The starting design is an 81-residue helical minibinder set against a DUF2147 domain-containing protein from Betaproteobacteria.

Target: MNNAFRLNLLQVIAISAKASIYIGSAAIMLFINIADSKPSLPEGMYRVDWNRHVSELCVDHYTNDDWSAKDWQGVLAAQGPICSLHDVRETKTELSWVGKCNQPWVGRVIDVEHRVQARMNRDGSFEISTELSGGLKASIPIRGTPIKGANGKPKPCEPGAKLFRPWN

Starting binder: GYDNQSDEEKERNERNLKKLQEHQKTYGKIKETKEKEGPEKAKKLARELKKKVEELRDAAGRHPLALLAIALLEDIDEIIN

Co-folded model of the target and the binder:
């Protein structure tokens, strides 16, 4: 008698139950990985150089919440242009995407691309490059370095310090 | 929270957007001046506009409006140079 043909409803149900458990466990692991895959700057004071300006700015948890392609897209939409996101990569240390936007410009609407790239370095510094191309040409490089306190971590934010928002 | 300045920042960004739109309109008129009255008058007007757009670029800071101001400066420089 061949038991392979009697690998039957009970074994299918048991295999399905085990698969459901694995799927649930994989979903938990995915949530953990997603939580770890987003960039997170240590909170504290940074010296930020942007377009020939240098400012001392406070990185807080809201800064890290805003560190995403979706937050960038929302900031642009508040100005009017609707941008579609393309080639989005968000890891623990790197962000990049292309925003394709219909930009009102000098009495007409033109197609432009924003190429956004950001990197968090092991020494605690970060870099952001935003390039506008297509019908327009512009770029703004941003560089931030921690104002270090004890053990190389950024010193605590000063009362009243201006906040760093990545896209604002 | 740290968002206690958001209304002031929204008002500032709205003012800067209006300034950008006004400068874009002025740039369009300068292009017309170049065709109708010649390049030297257009260059003079473009240099004056350049200063105002540079102020807007600096006022906009890291905001995406700064990219648009930089792009407008490129167009203005084509008239000057």
């Amino acid at each position: 008698m061949n038991n392979a043909f009697r690998l039957n409803l009970l074994q299918v149900i048991a295999i399905s139950a085990k698969a459901s458990i694995y799927i649930g466990s994989a979903a938990i692991m995915l949530f953990i990985n997603i939580a770890d895959s987003k960039p997170s700057l240590p909170e504290g004071m940074y010296r930020v150089d942007w377009n020939r300006h240098v400012s001392e700015l406070c990185v807080d948890h809201y800064t890290n919440d805003d560190w995403s392609a979706k937050d960038w897209q929302g900031v642009l939409a508040a100005q009017g242009p609707i941008c579609s996101l393309h080639d989005v990569r968000e890891t623990k240390t790197e962000l990049s995407w292309v925003g394709k936007c219909n930009q009102p410009w000098v009495g007409r609407v033109i197609d432009v691309e924003h190429r956004v790239q950001a990197r968090m370095n092991r020494d605690g510094s970060f870099e952001i490059s935003t390039e506008l191309s297509g019908g327009l040409k512009a770029s703004i490089p941003i560089r931030g370095t921690p104002i270090k306190g004890a053990n190389g971590k950024p010193k605590p934010c000063e009362p009243g310090a201006k906040l760093f928002r990545p896209w604002n | 929270g740290y968002d206690n300045q958001s209304d002031e920042e929204k008002e500032r960004n709205e003012r800067n957007l209006k300034k950008l739109q006004e400068h874009q309109k002025t740039y369009g008129k300068i292009k017309e001046t170049k065709e109708k009255e010649g390049p030297e008058k257009a260059k003079k007007l473009a240099r004056e506009l350049k200063k105002k757009v540079e102020e807007l670029r600096d006022a906009a800071g890291r905001h995406p409006l700064a990219l648009l101001a930089i792009a407008l400066l490129e167009d203005i420089d084509e008239i000057i140079n």

The binder's third helix supplies most of the interface. Its L67 and I70 lie on the target strand bearing A138 and I140, while its L68, A71 and L72 gather around target W105. From the first helix, Q24 and Y27 reach target W105 and V106, and the binder's loop residue R62 rests against target W50, I142 and F164. Every structure here is predicted, and every outcome is inferred from those models without measurement. Each mutant is compared with its parent, the best design up to that point.

## Mutant 1

I70Y with D75L ranks worse, and the parent stays. Y70 keeps target I140 but trades A138 for a hydrogen bond to N51, while L75 only grazes target W105 and L136. Binder Y27 and A71 lose contact with target V106 and W105 respectively, which may outweigh the new bond.

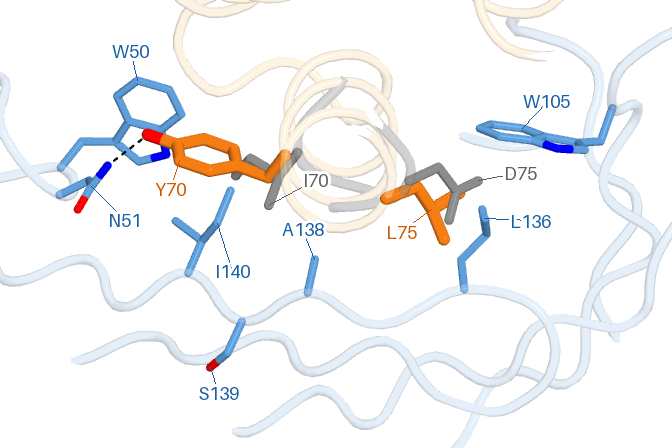
I70Y and D75L, with old side chains in gray, new ones in orange, and target residues including N51, W105 and I140 in blue. The close-ups each come from a single predicted structure, whose polar contacts are dashed; the text counts only contacts that most of the models share.

## Mutant 2

Q24E and R62N together rank better and are carried forward. E24 stays against target W105 and adds a hydrogen bond to the V106 backbone. The shorter N62 gives up target F164 and bonds to the backbone of R165 and P166 instead of N168. Both polar side chains suit exposed backbone, so either could account for the gain.

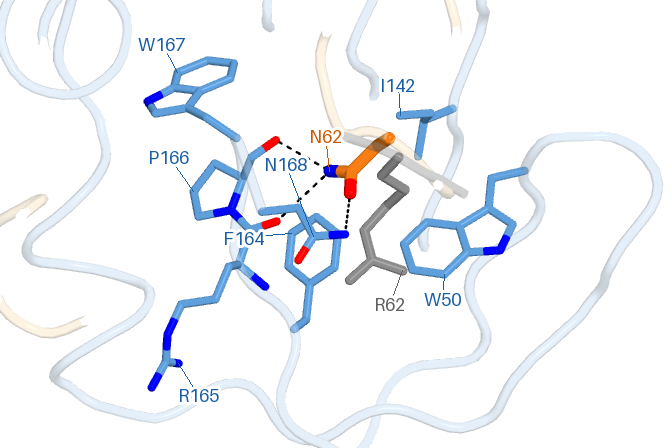
R62N beside target W50, I142, R165 and P166.

## Mutant 3

Combining L68T, A71L and E74D ranks far worse, and the swaps are dropped. No reliable placement emerges, so the new contacts are unknown. The parent's L68 covers target Q103 and W105, and its A71 sits against W105 and L136. Shrinking one while enlarging the other may spoil that fit.

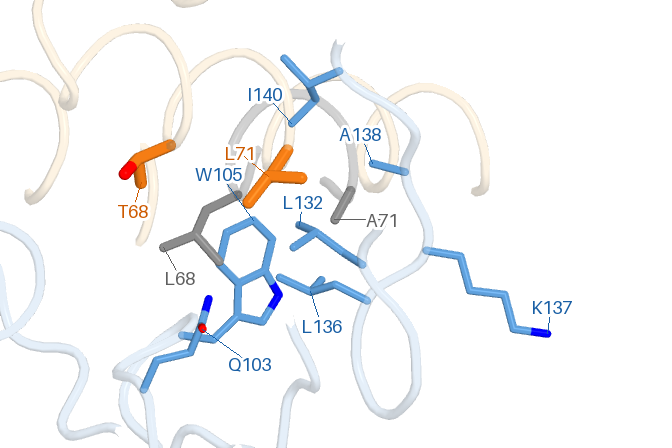
A71L and L68T with target Q103, W105 and L136.

## Mutant 4

A60Q with E74W ranks about the same, leaving the parent in place. Q60 only brushes target W50 and N168, and W74 lies along target K137, which the glutamate hardly reached. Binder N62 loses its bond to target P166, so small gains and losses may cancel.

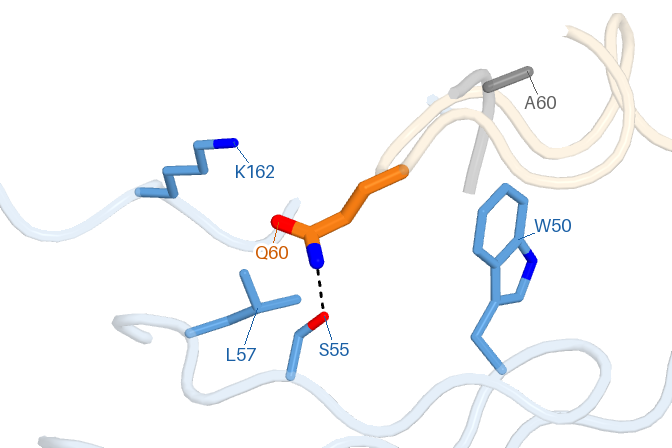
A60Q with target W50, S55, L57 and K162, the old binder overlaid on the new pose.

## Mutant 5

With G1S, Q5Y and D75Q, the design ranks better and becomes the parent. All three positions previously made only glancing contact. Now the S1 backbone bonds to target D66, the Y5 ring meets target V75, R165 and N168, and Q75 rests on and hydrogen-bonds to target W105. Glutamine's extra reach plausibly helps, though no swap is tested alone.

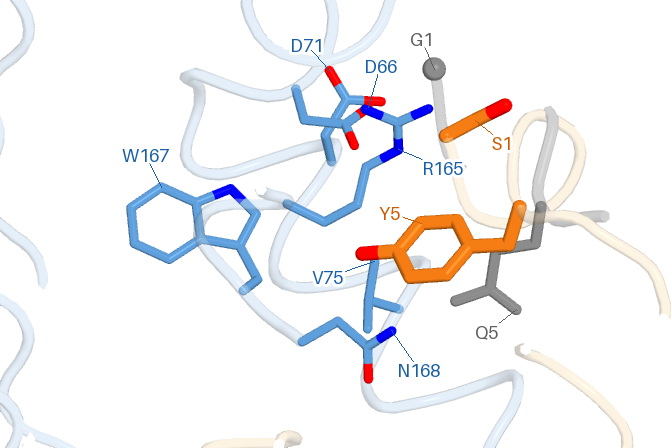
Q5Y and G1S near target D66, V75, R165 and N168.

## Mutant 6

S1K, A71E and L72A rank far worse and are discarded. The complex cannot be modelled with confidence. E71 would put a charge where alanine meets target L136, and A72 removes a leucine that covers target W105. Either could disrupt this nonpolar patch, and the bond from binder S1 to target D66 may also suffer.

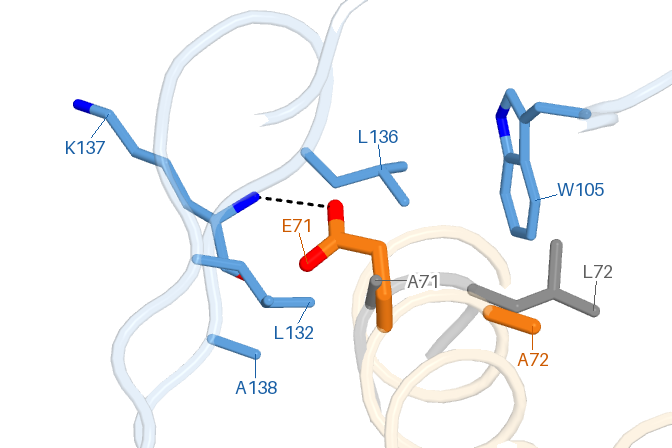
A71E and L72A with target W105, L132 and L136.

## Mutant 7

The pair H63F and L72E ranks worse, so the parent stands. F63 gains aromatic contact with target W50 but cannot make histidine's hydrogen bond to T130. E72 still touches target W105, though a carboxylate is probably a poorer partner for the ring than leucine. Binder E24 also loses target W105 and V106.

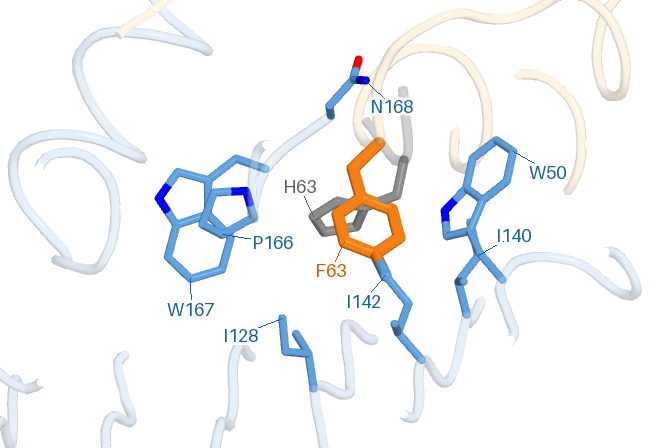
H63F among target W50, I142, W167 and N168.

## Mutant 8

Swapping in S1M, N4Q, N13H and L65Y ranks worse, and none is kept. M1 and Q4 let go of target D66 and Y62, H13 loses the hydrogen bond to target N168, and Y65 finds no lasting partner. A looser binder N-terminus is a likely cause.

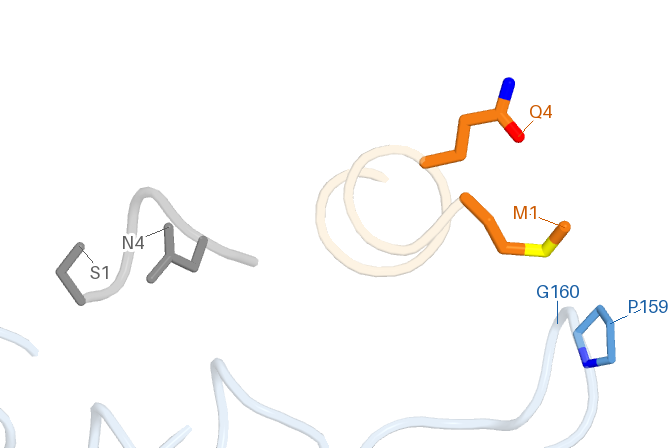
N4Q and S1M with target P159 and G160, the old binder overlaid on the new pose.

## Mutant 9

E24Y plus A66L ranks worse than the parent, which is retained. Y24 lies against target W105 and V106 without glutamate's hydrogen bond to the backbone. L66 loses alanine's contact with target W50, and neighboring binder L67 slips off target A138, suggesting that added bulk shifts the helix.

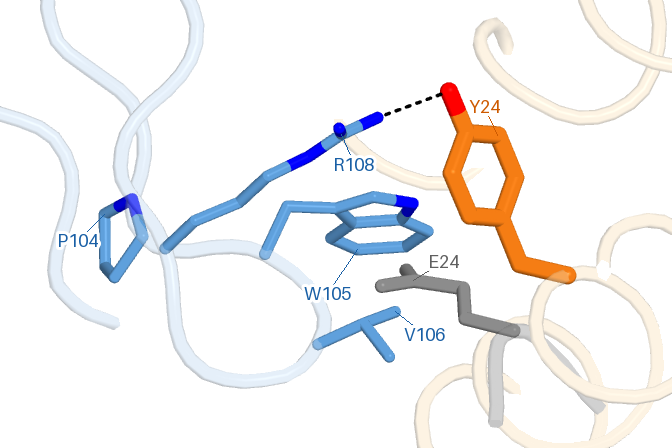
E24Y beside target W105 and V106.

## Mutant 10

The set E9A, E24G, N62F and L68V ranks far worse and goes no further. F62 exchanges a hydrogen bond to target Q79 for a broad hydrophobic patch including W50, I142 and F164. However, G24 loses target W105 and the V106 bond, and V68 no longer reaches target Q103. The new burial apparently fails to offset these losses.

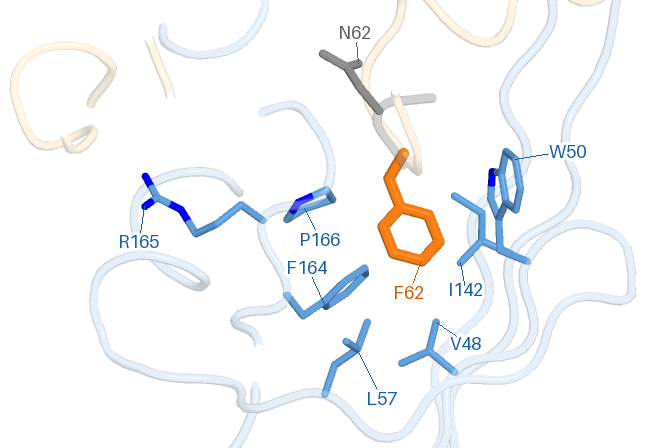
N62F among target V48, W50, L57, I142 and F164.

## Mutant 11

L67I with Q75R ranks far worse, and the parent is unchanged. Isoleucine, which branches closer to the backbone, loses target A138 and S139. R75 hydrogen-bonds to the target G135 backbone instead of W105, and binder L68 also loses W105. The helix seems sensitive to side-chain shape, though either swap could be responsible.

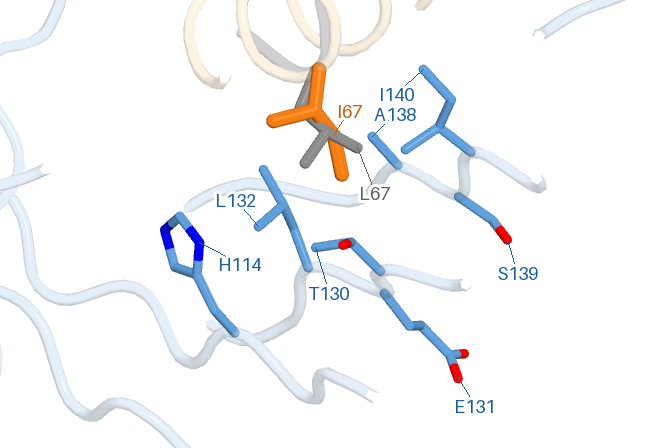
L67I with target T130, L132, A138, S139 and I140.

## Mutant 12

N4R, N16D, G61E and E74R rank better, giving a new parent. R4 keeps target Y62 and adds a salt bridge to D66. Where glycine made only passing contact, E61 pairs with target K162 and bonds through its backbone to N168. R74 lies along target K137, and D16 has no steady partner. Charge pairing probably helps, including a new bridge from binder E9 to target R165.

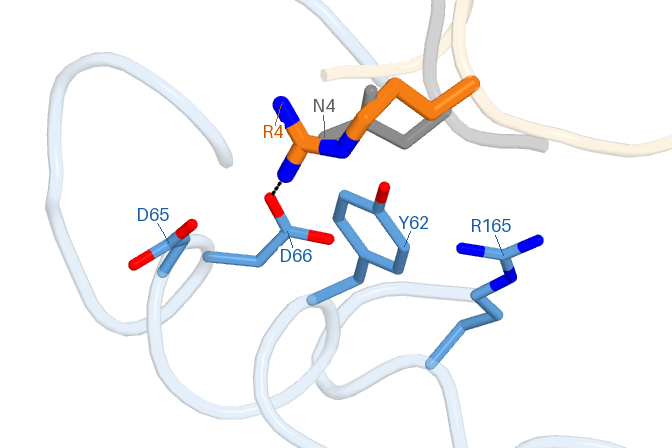
N4R near target Y62, D66 and R165.

## Mutant 13

Together, A71W and R74D rank far worse and are set aside. W71 adds target W105 and I110 to alanine's contact with L136, while D74 moves from target K137 to L136. Binder Q75 and Y27 lose target W105 and V106 respectively, so the large ring may be displacing useful contacts.

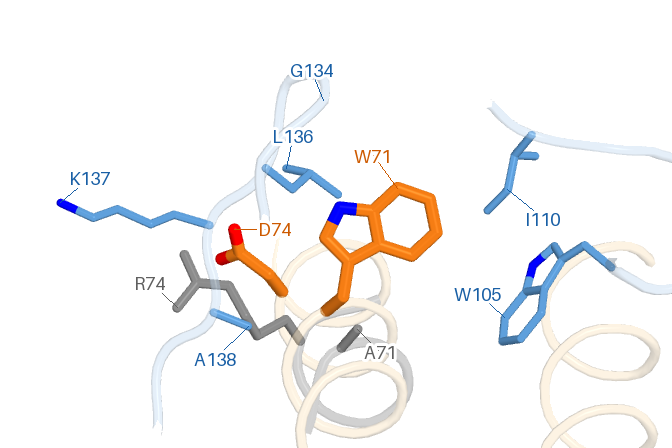
A71W and R74D with target W105, I110, L136 and K137.

## Mutant 14

The mutant carrying L17D and L67Y ranks worse and is not adopted. Y67 hydrogen-bonds to target T130 and the I140 backbone but, like isoleucine, gives up A138 and S139. D17 loses only a faint contact with target Q79. Leucine's fit may matter more than the added bonds.

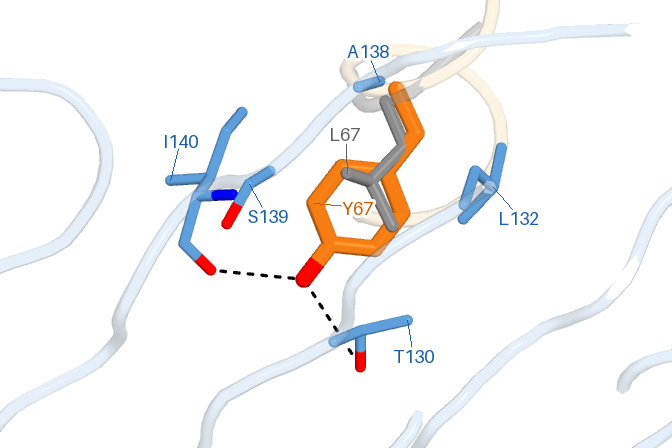
L67Y beside target T130, L132, A138 and I140.

## Mutant 15

E9Q, N62Y and P64E leave the ranking essentially level, and the parent remains. Q9 loses the salt bridge to target R165, and Y62 touches target Q79 and N168 without asparagine's hydrogen bonds. E64 keeps proline's contact with target L76 and bonds to H114, which may compensate.

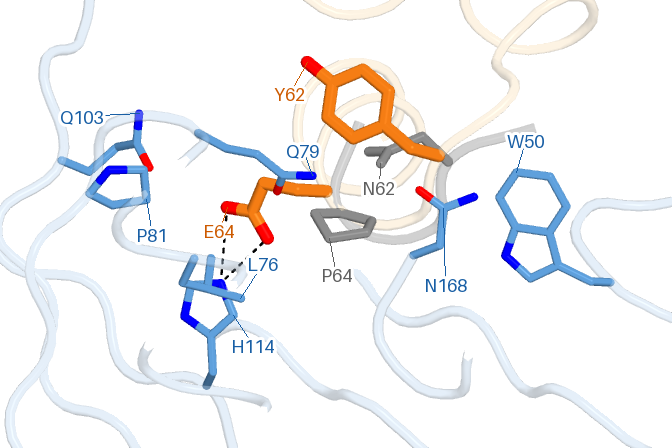
P64E and N62Y near target L76, Q79, H114 and N168.

## The resulting design

Mutant 12 is the best overall and ranks far better than the start, with a confidently predicted interface. It carries G1S, N4R, Q5Y, N16D, Q24E, G61E, R62N, E74R and D75Q.

Final binder: SYDRYSDEEKERNERDLKKLQEHEKTYGKIKETKEKEGPEKAKKLARELKKKVEELRDAAENHPLALLAIALLRQIDEIIN

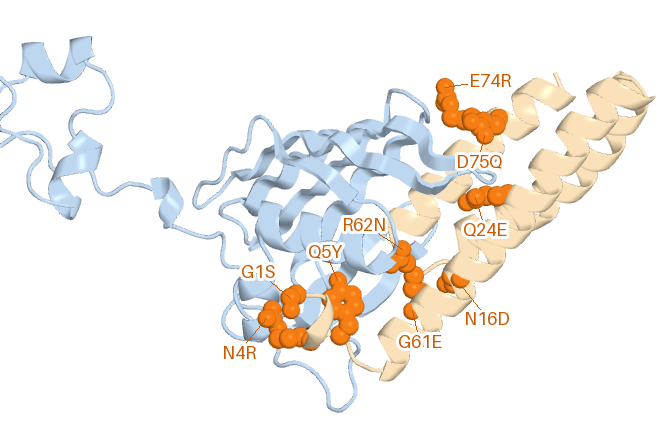
The whole final complex, with the target in pale blue, the binder in pale orange, and side chains that differ from the start as orange spheres.

Because every mutant combines swaps, preferences at single positions are inferences. The predictions favor a closely fitted nonpolar face on the binder's third helix: leucine at 67 across target T130, L132 and A138 to I140, isoleucine at 70 beside it, leucines at 68 and 72 against target W105, and a small alanine at 71 against target L136. Binder H63 and A66 extend this face to target I142 and W50.

Around that core, the models favor polar side chains that reach a specific partner: E24 for the target V106 backbone, Q75 for target W105, and N62 for target Q79 and N168. At the edges they favor complementary charges, with R4, E9 and E61 facing target D66, R165 and K162, along with an aromatic Y5 against target R165 and N168.

The changes to avoid, as predicted, are bulk or charge at binder position 71, smaller residues at 68, small or acidic ones at 72, a different shape at 67, and possibly aspartate at 74. New contacts elsewhere do not appear to repay losses around target W105 and V106.